# Editing a minibinder against a pseudouridine synthase

The target is a pseudouridine synthase from Pseudomonadota.

Target sequence: MTGLLKKLAPFTYEAYCGAMTRLIRFNKPFDVLPQFTDRSTEGGPRKTLSDFIDCPGVYPAGRLDRDSEGLMLLTDNGRLQAWISDPRNKMAKTYWVQVEGTPDEAALQALRQGVELKDGLTNPAKARRIDEPAGLWARTPPIRVRKSVPDTWIELTITEGRNRQVRRMTAAVGHPTLRLIRFAIGAWTLDELAQAKWEDLEPPKVPGRPKPAQLPNRRAQARRAKEKAKDTEQKKTGGKARKPRRPS

Starting binder sequence: DDDDFDDIDNLRVFYDEDDGDDYALFFFEYGDDNYQIYFNLNTFEVEIYEAGEDGLELLDRFTVDPADAEDFLEDLLDGRFIRRFLRRFR

Here is the predicted structure of the unmutated complex.
Amino acid sequence: MTGLLKKLAPFTYEAYCGAMTRLIRFNKPFDVLPQFTDRSTEGGPRKTLSDFIDCPGVYPAGRLDRDSEGLMLLTDNGRLQAWISDPRNKMAKTYWVQVEGTPDEAALQALRQGVELKDGLTNPAKARRIDEPAGLWARTPPIRVRKSVPDTWIELTITEGRNRQVRRMTAAVGHPTLRLIRFAIGAWTLDELAQAKWEDLEPPKVPGRPKPAQLPNRRAQARRAKEKAKDTEQKKTGGKARKPRRPS
Amino acid sequence: DDDDFDDIDNLRVFYDEDDGDDYALFFFEYGDDNYQIYFNLNTFEVEIYEAGEDGLELLDRFTVDPADAEDFLEDLLDGRFIRRFLRRFR
Repeated sequence: MTGLLKKLAPFTYEAYCGAMTRLIRFNKPFDVLPQFTDRSTEGGPRKTLSDFIDCPGVYPAGRLDRDSEGLMLLTDNGRLQAWISDPRNKMAKTYWVQVEGTPDEAALQALRQGVELKDGLTNPAKARRIDEPAGLWARTPPIRVRKSVPDTWIELTITEGRNRQVRRMTAAVGHPTLRLIRFAIGAWTLDELAQAKWEDLEPPKVPGRPKPAQLPNRRAQARRAKEKAKDTEQKKTGGKARKPRRPS
Repeated sequence: DDDDFDDIDNLRVFYDEDDGDDYALFFFEYGDDNYQIYFNLNTFEVEIYEAGEDGLELLDRFTVDPADAEDFLEDLLDGRFIRRFLRRFR
């Protein structure tokens, strides 16, 4: 064992053993933060995952917006978390979307072919009208119902996850989202899982890590280009912290 | 000032072995955002990601000088590197 491994070992969760890997699914309610902590002081305390999940050691594999409902995956295995979250795996996400109005075939075809958003054309998708999903749990609070405007459920499957993408897609085709539920991530679904409940899943055999050099990183490149010297803040020092050597 | 260790929430540290290399993994929350740091203990490569709704965005990649590796790991474990990174990045 190298000196680095010896220094690291007291701080780890023993996740390397692999034999105790946990993967859970959670049916996230509306208005629950997709994280375990909330340090906000404005507006009073917000509900978090800690209000619903008493499974020590697990951490979200991906996120689901506070105002979205449905499937979240959590694991205590860092490699599995990274693998589930990696956009290069193009893992399909299936949503049940309650939209304002009644999308015609032209609107559905636009969703399938790709929608021009401010951050570019969306990838091809699957889209179809569906009946209200069977056994659907109530949202708390319920959506506001406009008597003069119909609403329609659609099933939408995408292979990417830009910021609030489903909402922006449906709005762009003239049918704003009223309620958004992630039903599936890959082969994992919400089948037979009640709202606010979680349960163990059989964890998959994890392939090797993706190569991160294939992902563009304009944000980090801009920051590194601006930093030419060790220009620390004029605030208090962080102790004996050391900068890493220049990346290259 | 107000940039203390408490701004970094739910820090999780893992050891993992992948294809013969040893990794130290650091997963944490800051505000409403989630981050992952991968430190390869054999090559000294570091990769830093922001976790989004459906994936990871690479924020930075660099290699630590082997002579500095122990001090760098200590800075990771006590949160000093993470705090400096977040101030510069954000």

All structures and binding changes described here are computational predictions, not experimental observations.

## Variant 1: R61S

Binder R61, in strand 5, only grazes target A213. Replacing it with serine is predicted to be neutral. S61 makes no lasting contact with the target, while binder D9 gains a hydrogen bond to target T37. The arginine probably contributes too little to be missed, and the starting design remains the baseline.

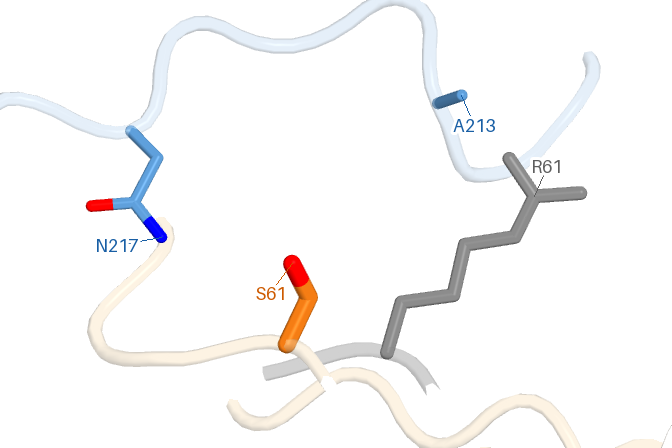
R61S near target A213 and N217, with the old side chain in gray, the new one in orange and target residues in blue. Dashes in these pictures mark polar contacts in a single prediction; some don't hold up in repeat predictions, and the text doesn't count them.

## Variant 2: F14Y

Binder F14, in strand 1, rests against target Y13 and G78, and the edit adds a hydroxyl to its ring. The calculation shows no clear preference, so the baseline stands. Although the binder repositions, Y14 touches the same two residues. The hydroxyl finds no hydrogen-bond partner on the target, which may explain why it adds nothing here.

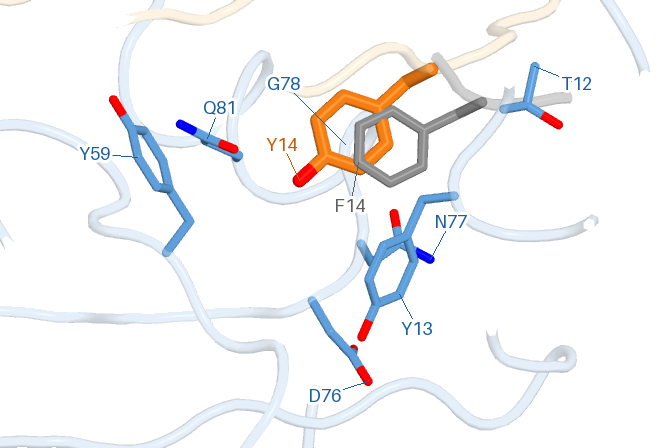
F14Y beside target Y13, D76, N77 and G78.

## Variant 3: F14Y+N34L

The same edit at binder F14, the neighbor of target Y13 and G78, is now paired with one in strand 3, where binder N34 brushes target Q35, Y59 and R63. The predicted effect is positive, and this variant becomes the baseline.

The binder settles differently. Its Y14 adds contacts with target D76 and N77 and hydrogen-bonds to the D76 backbone, while its L34 lies against target P60 and R63. Leucine plausibly suits the proline ring and the hydrocarbon stretch of arginine better than a polar amide does. F14Y alone is predicted to be neutral, so N34L appears necessary for the gain, but it may act either alone or together with the tyrosine.

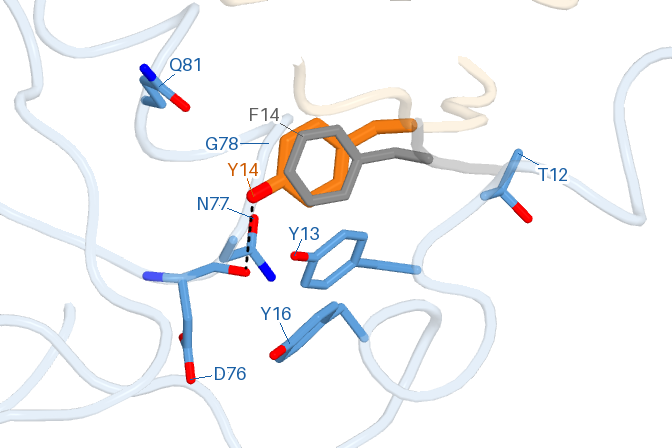
The F14Y edit of the pair, with target Y13, D76, N77, G78 and Q81.

## Variant 4: R61S

In the new baseline, binder R61 lies at the fringe of target P212, A213 and N217. Serine leaves the design about as likely to bind, by the model, and is not kept. S61 has no persistent target contact, and the binder moves, bringing its L58 against target L215 but losing contacts with target Y13 and Q35. Position 61 seems dispensable in both backgrounds.

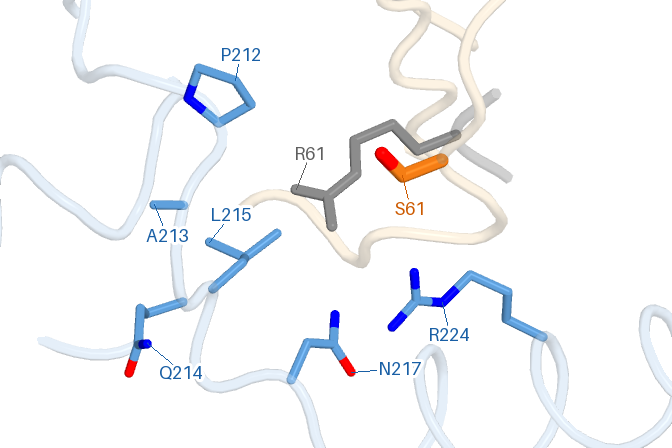
R61S near target P212, A213, L215 and N217.

## Variant 5: Q36N

Binder Q36, in strand 3, hydrogen-bonds to target S85. Shortening it by one methylene to asparagine is predicted to improve binding, and the edit joins the baseline.

N36 bonds to Q81 instead, on the same target helix. As the binder shifts, its R12 loses contact with target Y13 and its E29 with target Y59. The shorter amide may allow a better fit against the helix, although exchanging one hydrogen bond for another does not fully explain the gain.

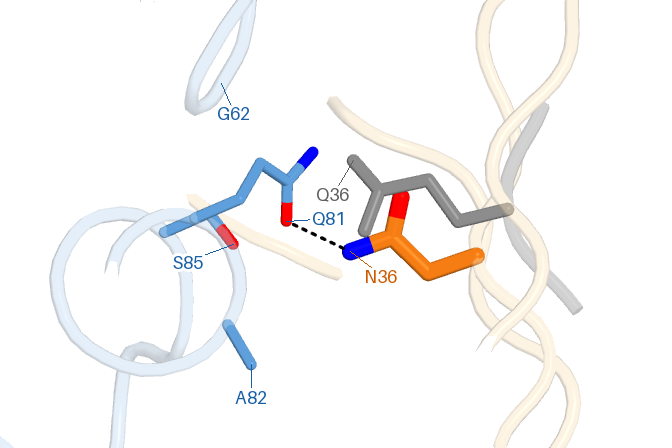
Q36N facing target Q81, A82 and S85.

## Variant 6: L11I

Binder L11 sits in the loop before strand 1 and has no stable contact with the target. Its isomer isoleucine is strongly disfavored by the calculation, so leucine stays. The variant cannot be placed on the target with confidence, and the contacts do not explain why. One possibility is that branching next to the backbone disturbs the loop that leads into the binding strand.

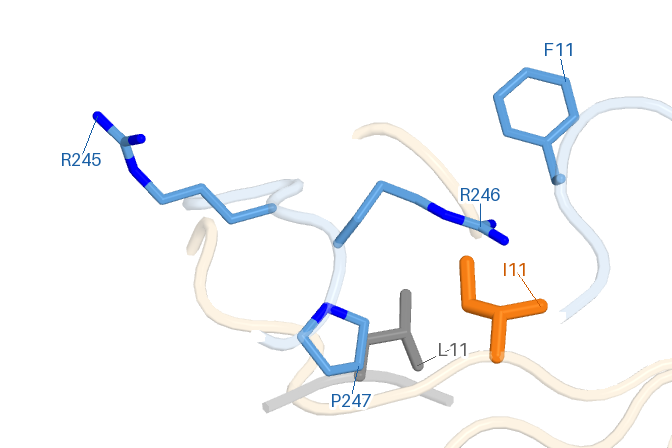
L11I near target F11 and R246, with the variant superimposed on the earlier design's pose.

## Variant 7: D32N

Binder D32, in a loop, forms a salt bridge with target R46 and a hydrogen bond through its backbone to target R63, but it also lies near the like-charged target D38. Removing its charge is predicted to be deleterious, and the baseline is retained.

N32 keeps the backbone bond and hydrogen-bonds to target Q35 and R46. Elsewhere, a hydrogen bond to target T37 appears, while contacts with target R39, Y59 and K211 are lost. The attraction to R46 probably outweighs any repulsion from D38, making a neutral amide a poor substitute.

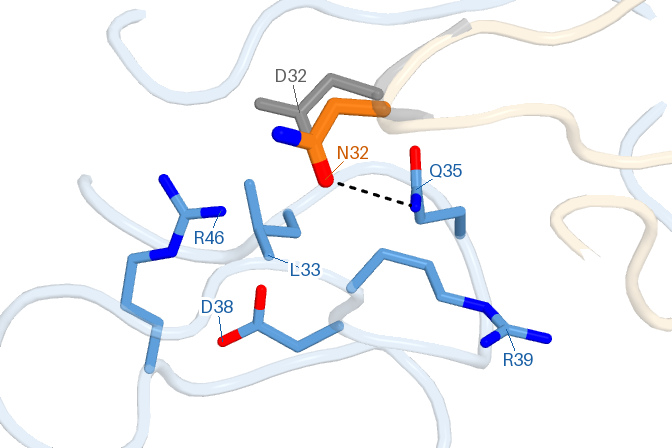
D32N among target Q35, D38, R39 and R46.

## Variant 8: G52L

Binder G52, in strand 4, has no side chain and makes only glancing contact with target R63. With leucine here, the design is more likely to bind, by the model, and it becomes the baseline.

L52 reaches target N163, probably filling space that glycine leaves empty. Leucine may also steady the strand, since it allows the backbone less freedom. The hydrogen bond from binder N36 to target Q81 disappears, suggesting that this bond is not essential.

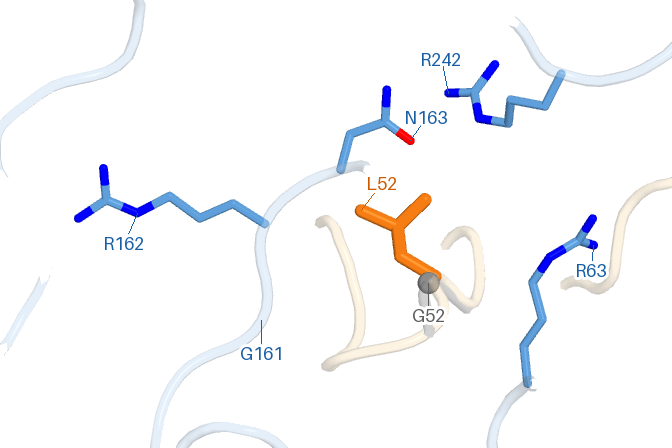
G52L beside target R63, G161, R162 and N163.

## Variant 9: D7E

Binder D7, in the opening loop, is just within reach of target R39. Lengthening it to glutamate is predicted to be neutral and is not carried forward. E7 lies against R39 but forms no salt bridge. Binder D9 already pairs with that arginine, so closer contact from another acid may offer little.

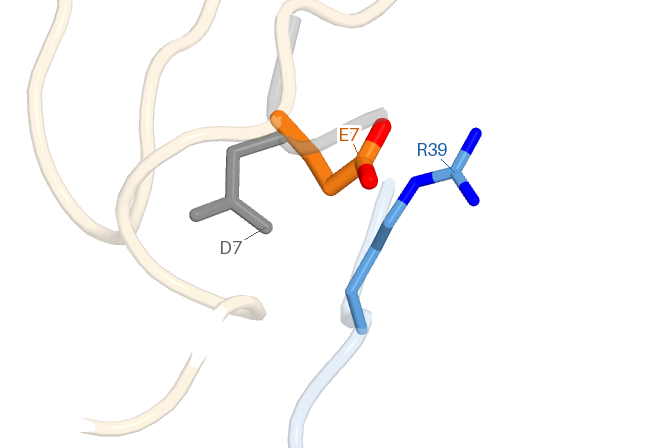
D7E next to target R39.

## Variant 10: R12G+E57I

Binder R12, in strand 1, hydrogen-bonds to the backbone of target G57 and V58 and leans against G57 and Y59. Binder E57, in strand 5, only skims target R218. Together the edits are predicted to impair binding severely, and neither is kept.

No reliable placement of the binder emerges. Glycine removes a side chain with several interactions and may loosen the strand, making R12G the likelier cause, but a contribution from E57I cannot be excluded.

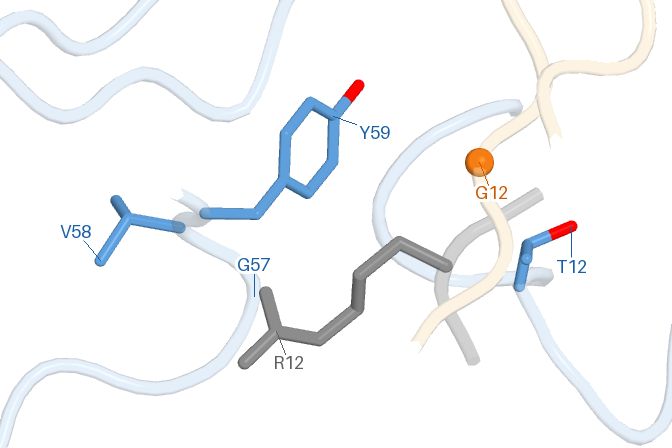
The R12G edit of the pair, with target T12, G57, V58 and Y59.

## Variant 11: F89R

Binder F89, near the end of helix 2, lies against target R219. The calculation neither favors nor disfavors arginine, and the baseline is unchanged. The binder shifts, and R89 keeps no regular target contact. The pairing of ring and arginine therefore seems to matter little.

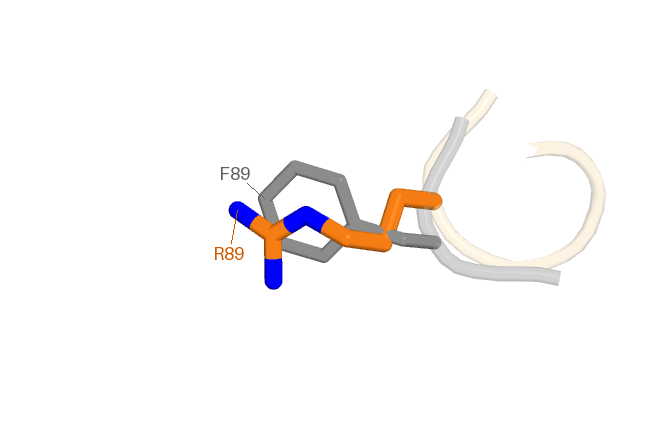
F89R with the old binder superimposed on the new pose and no target residue near enough to draw.

## Variant 12: F5E+D18Y

Binder F5, in the opening loop, has no consistent partner on the target. Binder D18, in strand 1, forms a salt bridge with target R79, touches G208 and R209, and hydrogen-bonds to the R209 backbone. The predicted effect of the pair is neutral, so neither edit is adopted.

E5 also stays clear of the target. Y18 gives up the salt bridge, keeps the other interactions, and adds contact and a hydrogen bond with the backbone at target P210. These changes may offset one another, though the two edits are not tested separately.

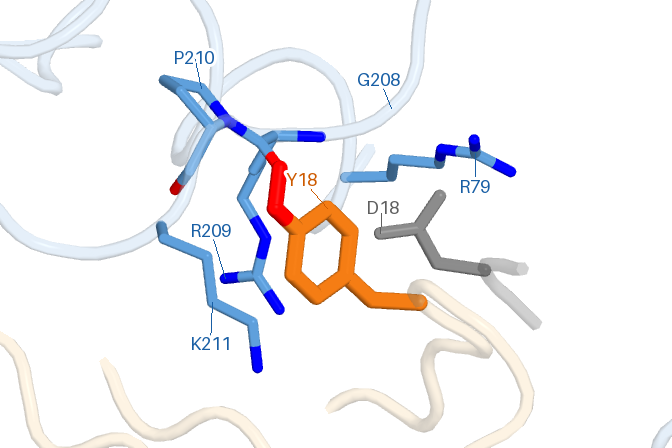
The D18Y edit of the pair, with target R79, G208, R209 and P210.

## Variant 13: L86F

Binder L86, in helix 2, does not engage the target in any sustained way. Phenylalanine is predicted to leave binding about the same, and leucine is retained. F86 finds no partner either, so the extra hydrophobic surface presumably adds nothing to the interface.

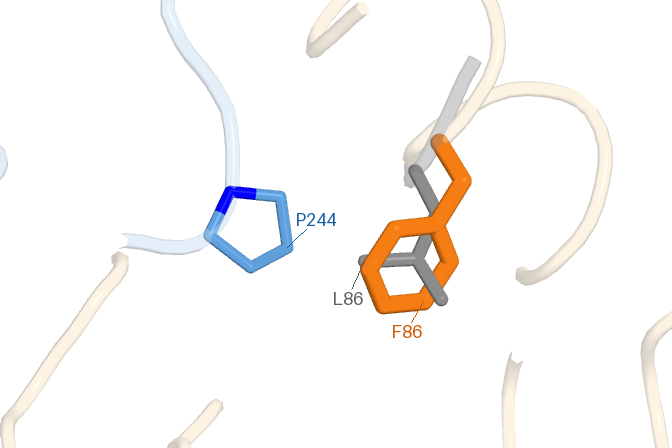
L86F with target P244.

## Variant 14: Y14F+Y15H

Both edits fall in strand 1. Binder Y14 touches target Y13, D76, N77 and G78 and bonds to the D76 backbone, while binder Y15 rests on target L5 and L8. The predicted effect is strongly negative, and both tyrosines stay.

In the repositioned binder, F14 touches target G78 and R79 without the hydrogen bond, and H15 leaves the leucines for target Y16. Binder D9 also loses target T37 and R39. Smaller, more polar histidine is probably a poor match for two leucines. Phenylalanine at position 14 is tolerated in the starting design, which casts suspicion on Y15H, but the hydroxyl may matter more in this background, so either edit or both could be responsible.

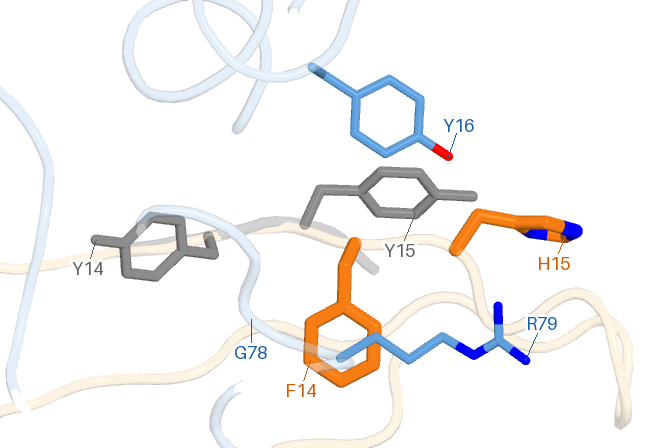
Y14F+Y15H with target Y16, G78 and R79, the old binder superimposed on the new pose.

## Variant 15: D60S

Binder D60, in strand 5, has only a marginal contact with target R219. Serine is predicted to be neutral, leaving the baseline in place. S60 holds no contact of its own, and binder D54 trades a backbone hydrogen bond with target G161 for a salt bridge with target R182. Like its neighbor at 61, this position appears peripheral.

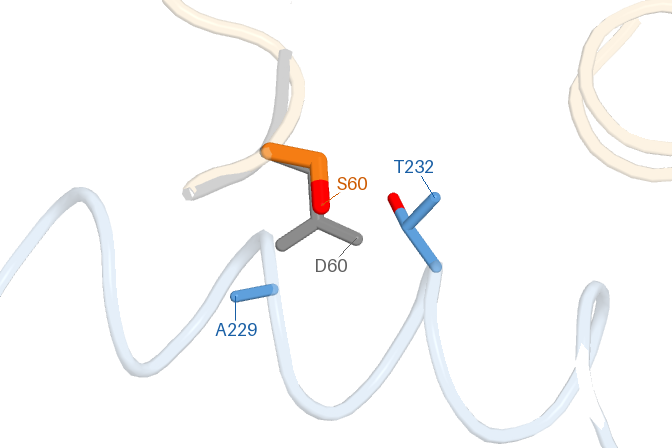
D60S with target A229 and T232, the old binder superimposed on the new pose.

## Variant 16: L34F

Binder L34, in strand 3, sits against target P60 and R63. The larger phenylalanine is disfavored by the calculation and is not kept.

F34 touches target P34, Q35, Y59 and P60 but no longer R63. Binder R12 gains contact with target Y13 and loses its close fit against G57, while binder D9 and V13 part from target T37 and F11, respectively. The rigid ring may be too bulky here, gaining local contacts at the expense of the fit along strand 1.

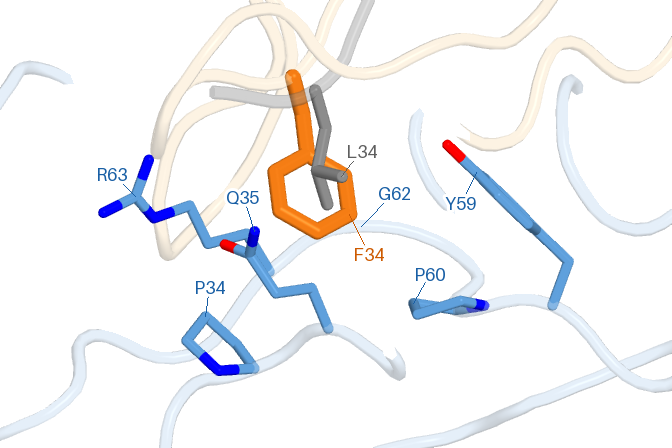
L34F among target P34, Q35, Y59, P60 and R63.

## The resulting design

The best design is variant 8, which carries F14Y+N34L+Q36N+G52L. It is far more likely to bind than the starting design, by the model, and its interface is predicted with confidence.

Final binder sequence: DDDDFDDIDNLRVYYDEDDGDDYALFFFEYGDDLYNIYFNLNTFEVEIYEALEDGLELLDRFTVDPADAEDFLEDLLDGRFIRRFLRRFR

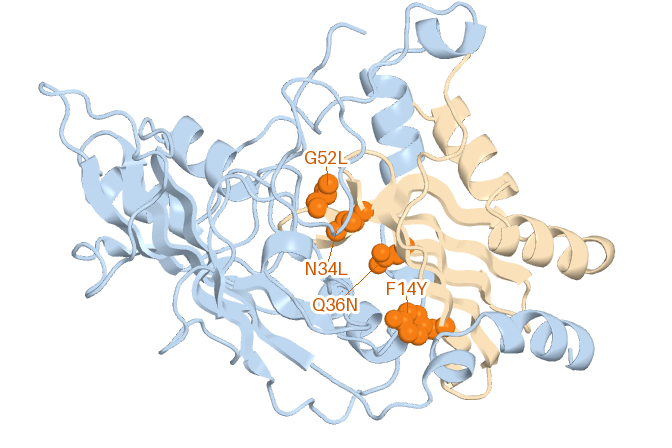
The final complex, with the target in pale blue, the binder in pale orange and the side chains that differ from the start as orange spheres.

## What this target wants from a binder

The predictions favor keeping binder strand 1 closely fitted to the target. Binder R12 reaches the backbone of target G57 and V58, binder V13 pairs backbones with target Y13, and tyrosine at 14 bonds to the backbone of target D76. Binder Y15, together with A24, L41 and L73, covers the hydrophobic patch of target L4, L5 and L8. The evidence for R12 and Y15 comes from paired edits, and that for their supporting residues from the modeled structure alone.

Elsewhere, the calculation prefers leucine to phenylalanine at binder position 34, against target P60 and R63, a short amide at 36, and leucine to glycine at 52, beside target N163. It favors an acid at 32 to pair with target R46, and binder D9 and D16 form similar bridges with target R39 and R79.

The predictions argue against neutralizing binder D32, placing a bulky ring at 34, or stripping side chains and polar groups from strand 1. They also favor keeping leucine at 11, even though it has no lasting target contact. The edits tried at binder positions 5, 7, 18, 60, 61, 86 and 89 bring no clear predicted gain.